# A nanobody at the strand edge of a DUF4873 protein

The target was a DUF4873 domain-containing protein from Nocardiaceae, possibly a single domain of it: MTDFTDEHDEPTGYRGPAHVTVGQHPAVIVDVELSGNFEPISGRFVWRGRVRELTHALGGGVDVSAGTELAVATPDGSGVARVSGTDLWGSHMVDGVTRPPFPMRDDLENTDGLL

The starting binder was a nanobody of 125 residues: QVQLQESGGGLVQAGGSLRLSCAASGGTSSILAMGWFRQAPGKEREFVAASFWFGGGTYYADSVRGRFTISRDNAKNTVYLEMNSLKPEDTAVYYCAADSRVVHRVDDPGDYDFWGQGTQVTVSS

Predicted structure:
């Protein structure tokens, strides 16, 4: 049974405050919920998430529509995501474009406690 | 509560350099960003630079980009502003500010919770 490659351990990710930049607009601090895992069909690490209250933080006159790229920085790193849509409460759903702004294997490469 | 103390202001000739420091003390564990604002006489307080507390991000107002550099020393809870190629237009009281909340812009002084007393920078021609 080859479906067993689904890793049921907790996906790596980040939940908390992040710095988000849209184009040339000033950076904002908002809460994000990001997660990722290996995706068997694509054969790549995939990450996605939700950016809360981005429109409110940016203020009026800044459109953040599907396809817009966001630079996202967390305490653990930085990356770029692309907006895929919004929910009814105005949170932006995003899909990762670059490596994630959170550790994938490198923190786990300091594996002294695993071995 | 967070307390902020600026130092390093003074009088400098145009084209000169100056380094400001801002030390944070008190309940600093929730700080998300620290930055510098300035206010010239008769003007509103304006954004200069900010450093995100984690992730290494820095952000600058267009008027100072390339001339000013913000940096931080997390072990000392201190941010610095290196000001080079100073102009008379840079004359202002410089304020350090700290932010512990989400849902705001790093360049909006209304979004910062904690402020220092300010340090005067005067650039003569």
């Amino acid at each position: 049974m080859t479906d067993f490659t689904d890793e049921h351990d907790e996906p790596t990710g980040y939940r908390g405050p992040a710095h988000v930049t849209v184009g040339q607009h000033p950076a904002v601090i908002v809460d994000v919920e990001l997660s990722g895992n290996f995706e068997p069909i694509s054969g790549r690490f995939v990450w996605r998430g939700r950016v809360r209250e981005l429109t409110h933080a940016l203020g009026g006159g800044v459109d953040v529509s599907a396809g817009t790229e966001l630079a996202v920085a967390t305490p653990d790193g930085s990356g770029v995501a692309r907006v895929s849509g919004t929910d009814l409460w105005g949170s932006h759903m995003v899909d990762g474009v670059t490596r994630p702004p959170f550790p994938m294997r490198d923190d786990l490469e300091n594996t002294d406690g695993l071995l | 509560q967070v307390q902020l103390q600026e130092s390093g202001g003074g009088l400098v000739q145009a084209g000169g350099s100056l380094r400001l420091s801002c030390a944070a003390s008190g309940g600093t564990s929730s700080i998300l960003a620290m930055g510098w604002f300035r206010q010239a006489p008769g003007k509103e307080r304006e954004f200069v630079a900010a450093s995100f507390w984690f992730g290494g991000g820095t952000y600058y107002a267009d008027s100072v980009r390339g001339r000013f550099t913000i940096s931080r020393d997390n072990a000392k809870n201190t941010v610095y502003l290196e000001m080079n190629s100073l102009k008379p237009e840079d004359t202002a009281v410089y304020y350090c500010a700290a932010d512990s909340r989400v849902v705001h812009r790093v360049d909006d002084p209304g979004d910062y919770d904690f402020w220092g007393q300010g340090t005067q920078v005067t650039v003569s021609s």

The site centered on the target's V28–D31 strand. Binder CDR3 ran alongside it, making backbone hydrogen bonds from V103 and H104 to target I29 and from V106 to target A27. On one flank, CDR1 and CDR2 reached target P17, H19 and P75; on the other, CDR3 met the target's H56–L58 helix.

All structures and binding effects came from a computer model's assessment of the interface, not from measurement. Each mutant was compared with the parent sequence, the best design up to that point. Numbering is sequential along each chain, not by an antibody scheme.

## The CDR3 strand and its neighbors

The first mutation, H104Y, replaced a histidine that lay against target I29 and hydrogen-bonded to its backbone. Predicted affinity was lower. The model could not place the mutant reliably, but a larger ring may have been hard to fit beside I29.

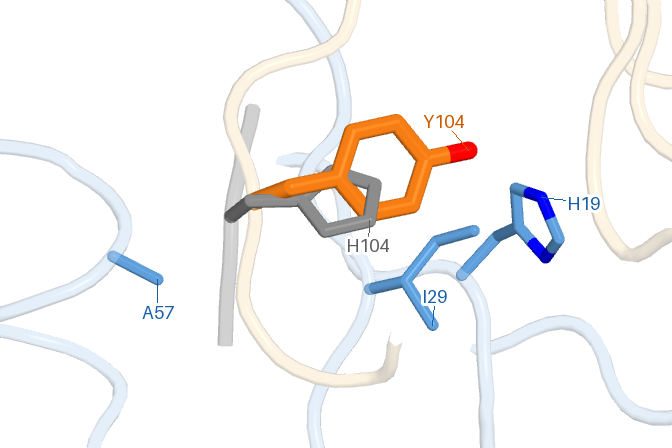
H104Y near target H19, I29 and A57, with the old side chain gray, the new one orange and target residues blue. Throughout, dashed lines are the polar contacts of just the one model drawn; the text follows the consensus of the predictions, so the two can differ.

F52V, R101K and D107H came together. Binder F52 had covered target H19, A27 and I29, R101 had grazed I29, and D107 had rested on P26. The modelled interaction got weaker, with no dependable pose. Losing the aromatic surface at 52 was a plausible cause, though it was not isolated.

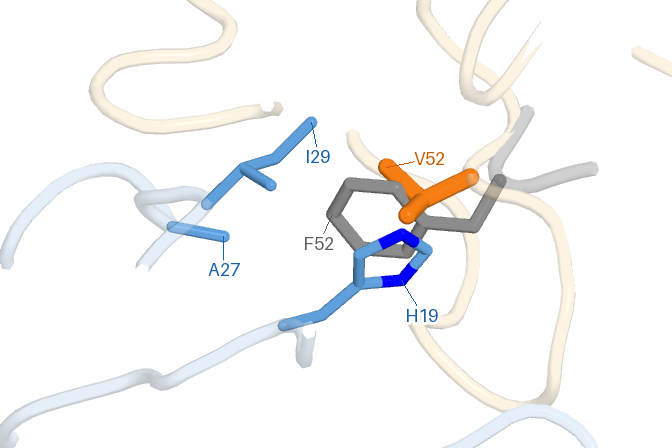
F52V, laid onto the parent's pose, with target H19, A27 and I29.

R105G removed a side chain that stretched across target P26, V28, A57 and L58. It was computed to be unfavorable, and the binder's position became uncertain. Glycine presumably gave up the packing between strand and helix while loosening the loop.

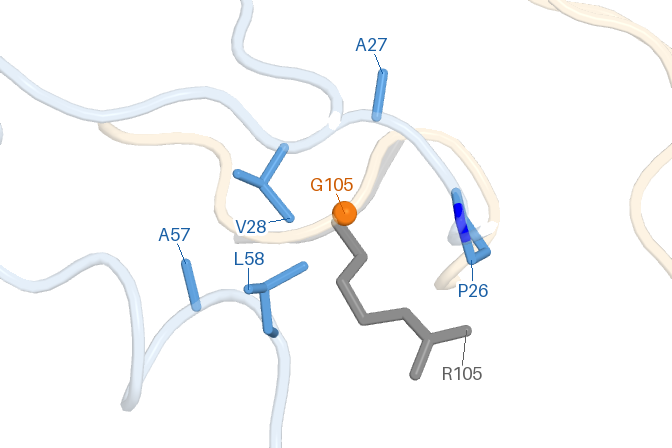
R105G, laid onto the parent's pose, with target P26, V28, A57 and L58.

V103A and H104V changed both residues that bonded to the target's I29 backbone; V103 had also touched target E53, H56 and A57. Predicted affinity was much higher, and this mutant became the parent sequence. Both hydrogen bonds survived, A103 kept E53 but left the helix, and binder F54 gained target A18. Alanine may have relieved crowding, while valine, which favors strands, may have suited the hydrophobic I29. Their shares could not be separated.

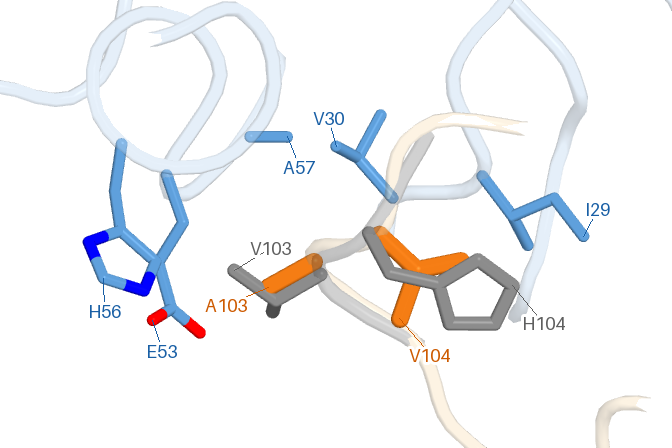
V103A and H104V with target I29, V30, E53, H56 and A57.

The next mutant combined V102T, A103P and V104I. Binder V102 had touched target P17 and I29–D31, while A103 and V104 paired with I29. It was inferior by the score. T102 gained a hydrogen bond to target D31, but position 103 lost its backbone bond, and binder R105 left the helix. Proline has no amide hydrogen to donate, which made it the likeliest culprit.

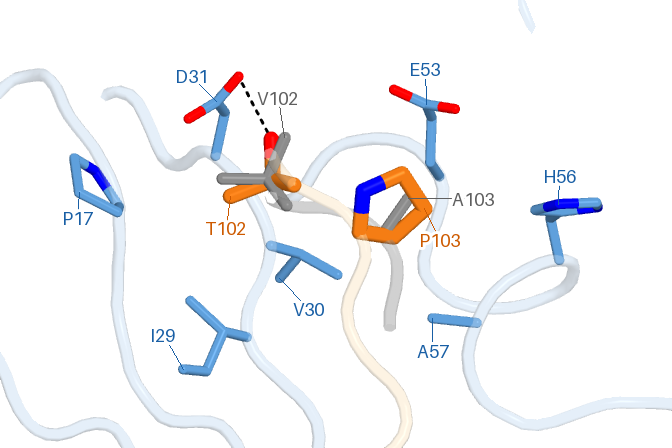
V102T and A103P with target P17, I29, D31, E53 and A57.

V102T was then made alone, at the valine facing target P17, I29, V30 and D31. The modelled interaction got stronger, and the mutation was kept. Threonine preserved those contacts and added a hydrogen bond to D31, probably because it offers valine's branched shape with a hydroxyl for the neighboring aspartate.

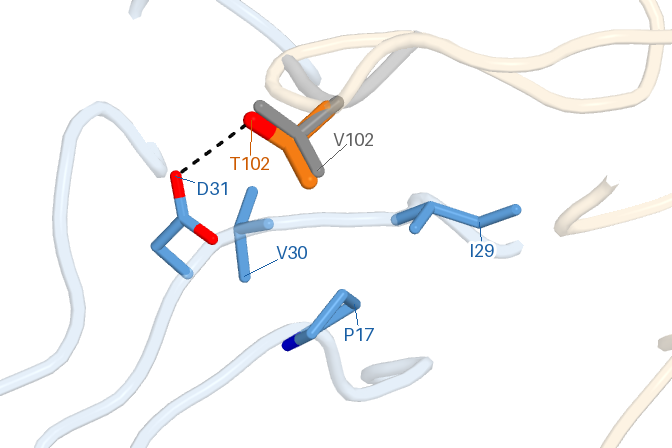
V102T with target P17, I29, V30 and D31.

## The CDR2 aromatics and the surroundings of I29

F52Y added a hydroxyl to the binder ring lying over target H19, A27 and I29. This was computed to be strongly unfavorable, and no trustworthy pose emerged. A polar tip may have been poorly accommodated there, although there were no contacts to confirm it.

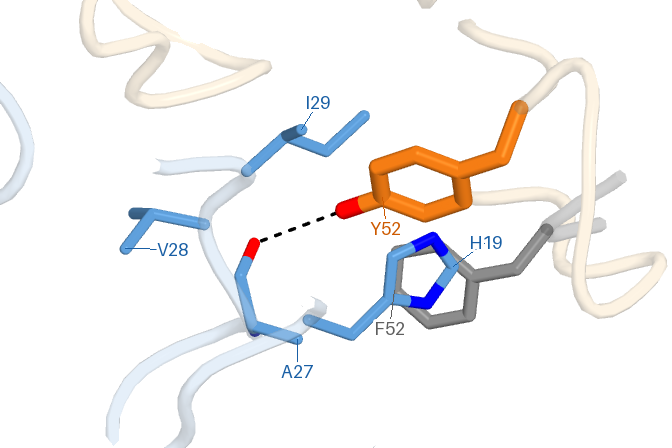
F52Y with target H19, A27, V28 and I29.

D99N neutralized a CDR3 aspartate that only brushed target I29. The mutant was superior by the score and became the parent sequence. Asparagine made the same marginal contact, so the interface did not explain the gain. Removing a negative charge might have helped against this acidic target.

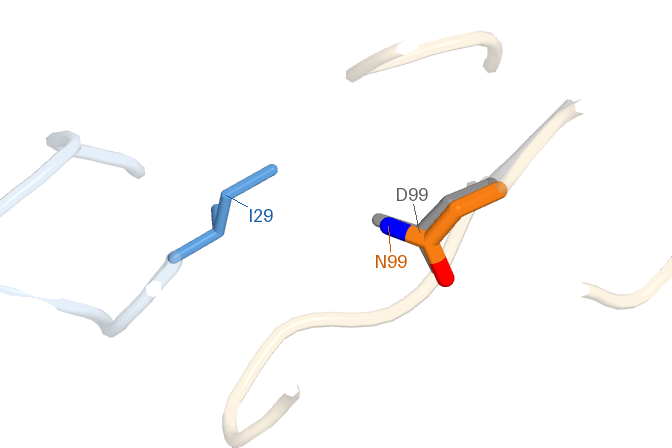
D99N beside target I29.

F54H and R105L altered both flanks. In this parent, binder F54 touched target P17–H19, T74 and P75, with a backbone hydrogen bond to H19; R105 spanned target P26, V28, A57 and L58 and bonded to the L58 backbone. Predicted affinity fell sharply. The pose shifted, H54 found no stable partner, and L105 landed on target F45 and T98. Binder L32 and F52 also left I29. Either mutation could have removed an anchor.

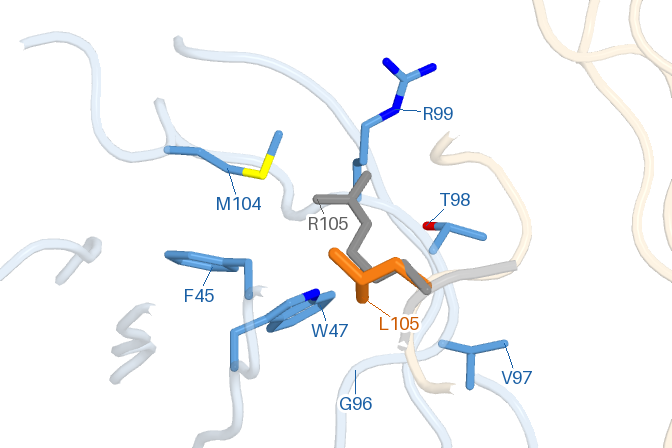
R105L, with the old binder laid onto the new pose, near target F45, V97 and T98.

A33Y and F54Y enlarged a CDR1 alanine that scarcely reached target I29 and the phenylalanine covering target P17–H19, T74 and P75. The modelled interaction got much weaker. Y33 now pressed on I29, binder L32 and F52 lost it, and F52 moved toward target P17, A18 and T74. Y54 only skimmed P75. The tyrosine at 33 may have displaced its neighbors, though Y54 could also have contributed.

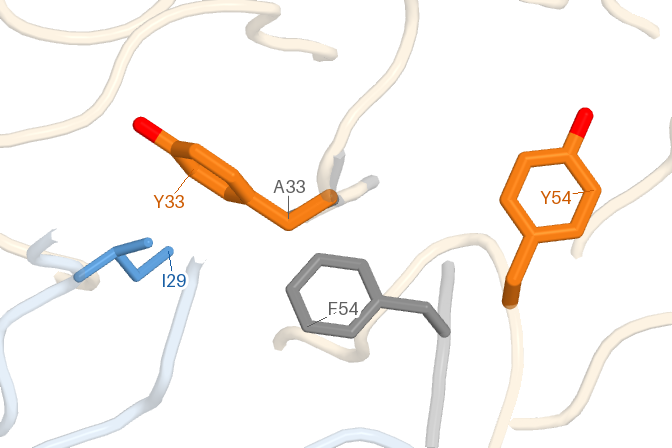
F54Y and A33Y, with the old binder laid onto the new pose, near target I29.

L32H and A103I replaced a leucine on target P17 and I29 and the alanine that paired with I29 and touched target E53. This mutant was far inferior by the score and could not be docked with confidence. A polar ring on a hydrophobic patch and renewed bulk at 103 were both possible causes.

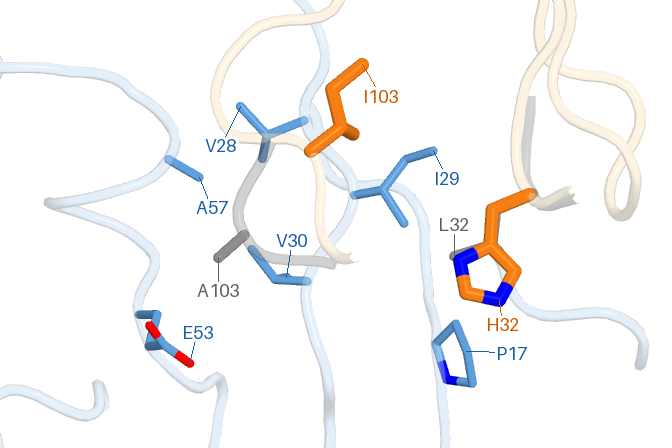
A103I and L32H, laid onto the parent's pose, with target P17, I29, E53 and A57.

F52W put a larger ring where phenylalanine met target H19, A27 and I29. Predicted affinity was essentially unchanged, and the parent sequence stayed. Tryptophan gave up A27 but reached target P17, A18 and P75, while binder F54 lost P17, A18 and its bond to H19. The two aromatics appeared to trade the same surface. Size alone was therefore unlikely to explain the tyrosine result at 52.

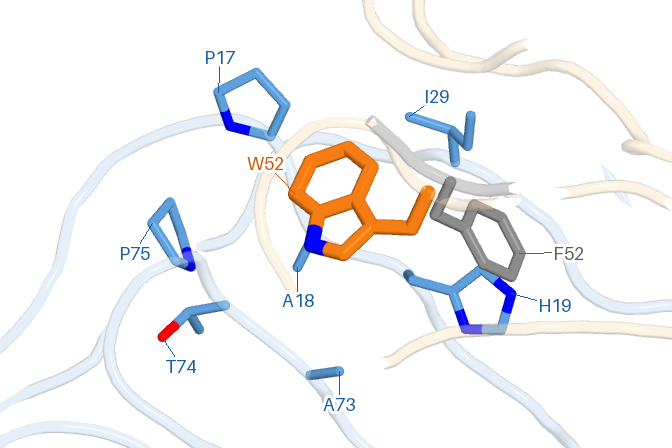
F52W with target P17, A18, H19, I29 and P75.

## The paired strand and its flanks

A33S, G57K and T102V were tested together. Binder A33 had grazed target I29, G57 had no lasting contact, and T102 hydrogen-bonded to target D31. The combination was computed to be unfavorable. S33 and K57 added no contacts, V102 lost the D31 bond, and binder G56 lost a backbone bond to target H19. Since threonine had beaten valine in isolation, the reversion probably accounted for at least part of the loss.

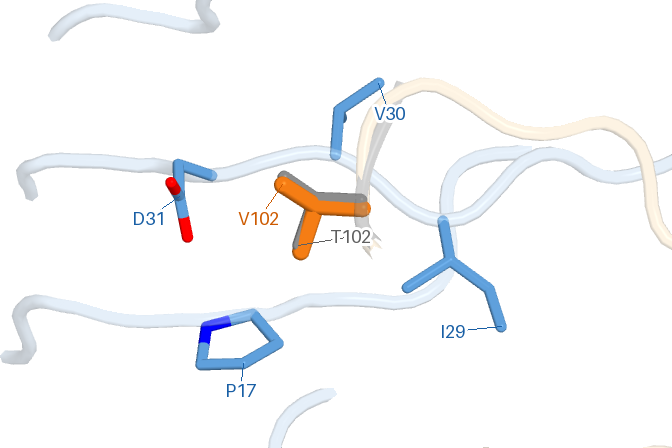
T102V with target P17, I29, V30 and D31.

L32M, F54L and A103P changed the leucine on target P17 and I29, the ring over target P17–H19, T74 and P75, and the alanine paired with I29. Predicted affinity was much lower. Methionine kept the leucine's partners, but L54 held only P17 and P75, and P103 again lacked the backbone bond. Binder G56, T102 and R105 also lost contacts. Reduced coverage and interrupted pairing may both have mattered.

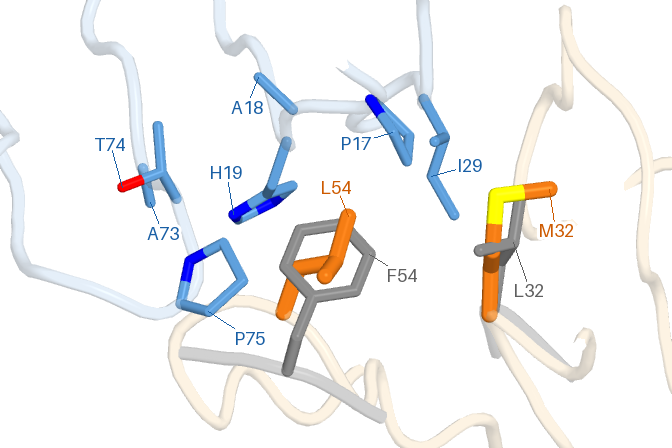
F54L and L32M with target P17, A18, H19, I29 and P75.

A103P and V104I revisited the binder residues bonded to the target's I29 backbone. The modelled interaction weakened markedly. I104 retained its bond while P103 did not; binder V106 slipped off I29, and G56 lost its bond to target H19. Every mutant with proline at 103 lost that position's hydrogen bond and fared worse, which implicated proline, although it was never tested alone.

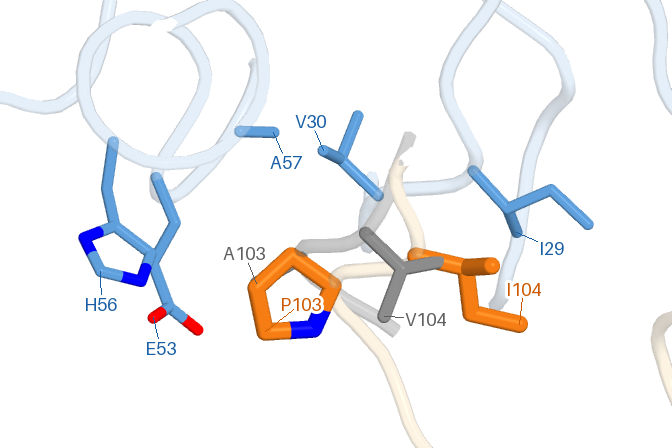
A103P and V104I with target I29, V30, E53, H56 and A57.

A33S, F52W and G57K combined mutations at the alanine grazing target I29, the ring on target H19, A27 and I29, and a glycine without stable contacts. The mutant was superior by the score and was carried forward. W52 touched target A18, H19, I29, A73 and T74 and hydrogen-bonded to the T74 backbone. K57 now lay against H19 and A73, S33 stayed marginal, and binder F54 withdrew to target P75. Tryptophan alone had been neutral, and lysine had found no partner alongside F52, so the two may have cooperated. A role for serine could not be excluded.

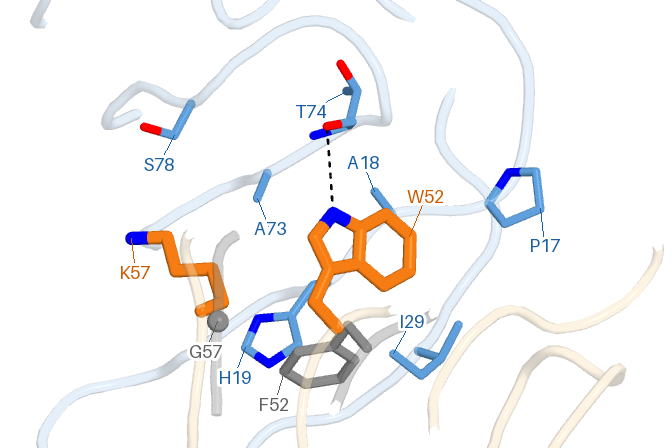
F52W and G57K with target A18, H19, I29, A73 and T74.

Y59I, R105Q and D107K changed three binder residues resting on target P26. Y59 also touched target H25, and R105 reached A57 and L58. The result was computed to be very unfavorable. I59 and K107 left P26, while Q105 kept it and bonded to the A57 and L58 backbones without arginine's packing there. Binder W52 lost its bond to target T74. Uncovering the P26 loop probably contributed, but no single mutation could be blamed.

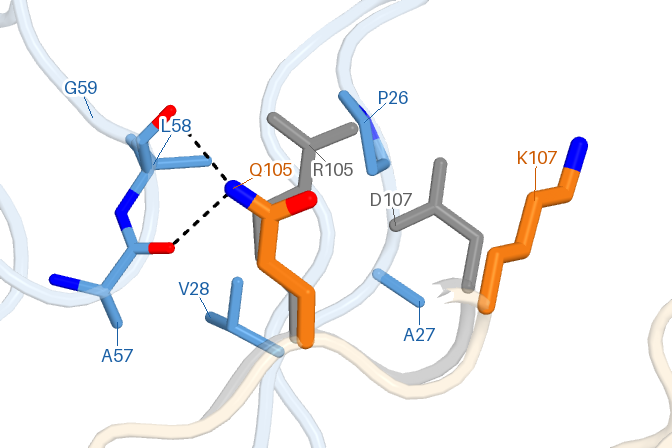
R105Q and D107K with target P26, V28, A57 and L58.

## The assembled interface

The best design carried A33S, F52W, G57K, D99N, V102T, V103A and H104V. Its interface was modelled with confidence, and its predicted affinity was much higher than at the start.

Final sequence: QVQLQESGGGLVQAGGSLRLSCAASGGTSSILSMGWFRQAPGKEREFVAASWWFGGKTYYADSVRGRFTISRDNAKNTVYLEMNSLKPEDTAVYYCAANSRTAVRVDDPGDYDFWGQGTQVTVSS

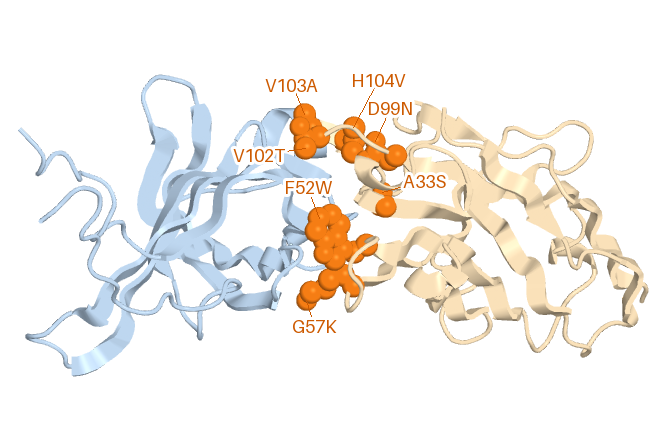
The final complex, with the target pale blue, the binder pale orange and side chains that differ from the start as orange spheres.

The predictions favored a CDR3 that pairs its backbone with target A27 and I29 through binder positions 103, 104 and 106. Alanine at 103 with valine at 104 suited this pairing. They also favored threonine at 102 for target D31, asparagine over aspartate at 99, and arginine at 105 spanning target P26 and the helix.

On the opposite flank, the preferred arrangement was tryptophan at 52 with lysine at 57 over target H19 and A73, accompanied by serine at 33. Binder L32 on target P17 and I29, F54 on P75, and Y59 and D107 on P26 appeared worth keeping, although they were only changed in combinations.

The clearest things to avoid were tyrosine at 52 or 104 and glycine at 105, each computed to be unfavorable alone. Combined mutants also argued against proline at 103 and, less firmly, against bulky side chains at 33 or 103.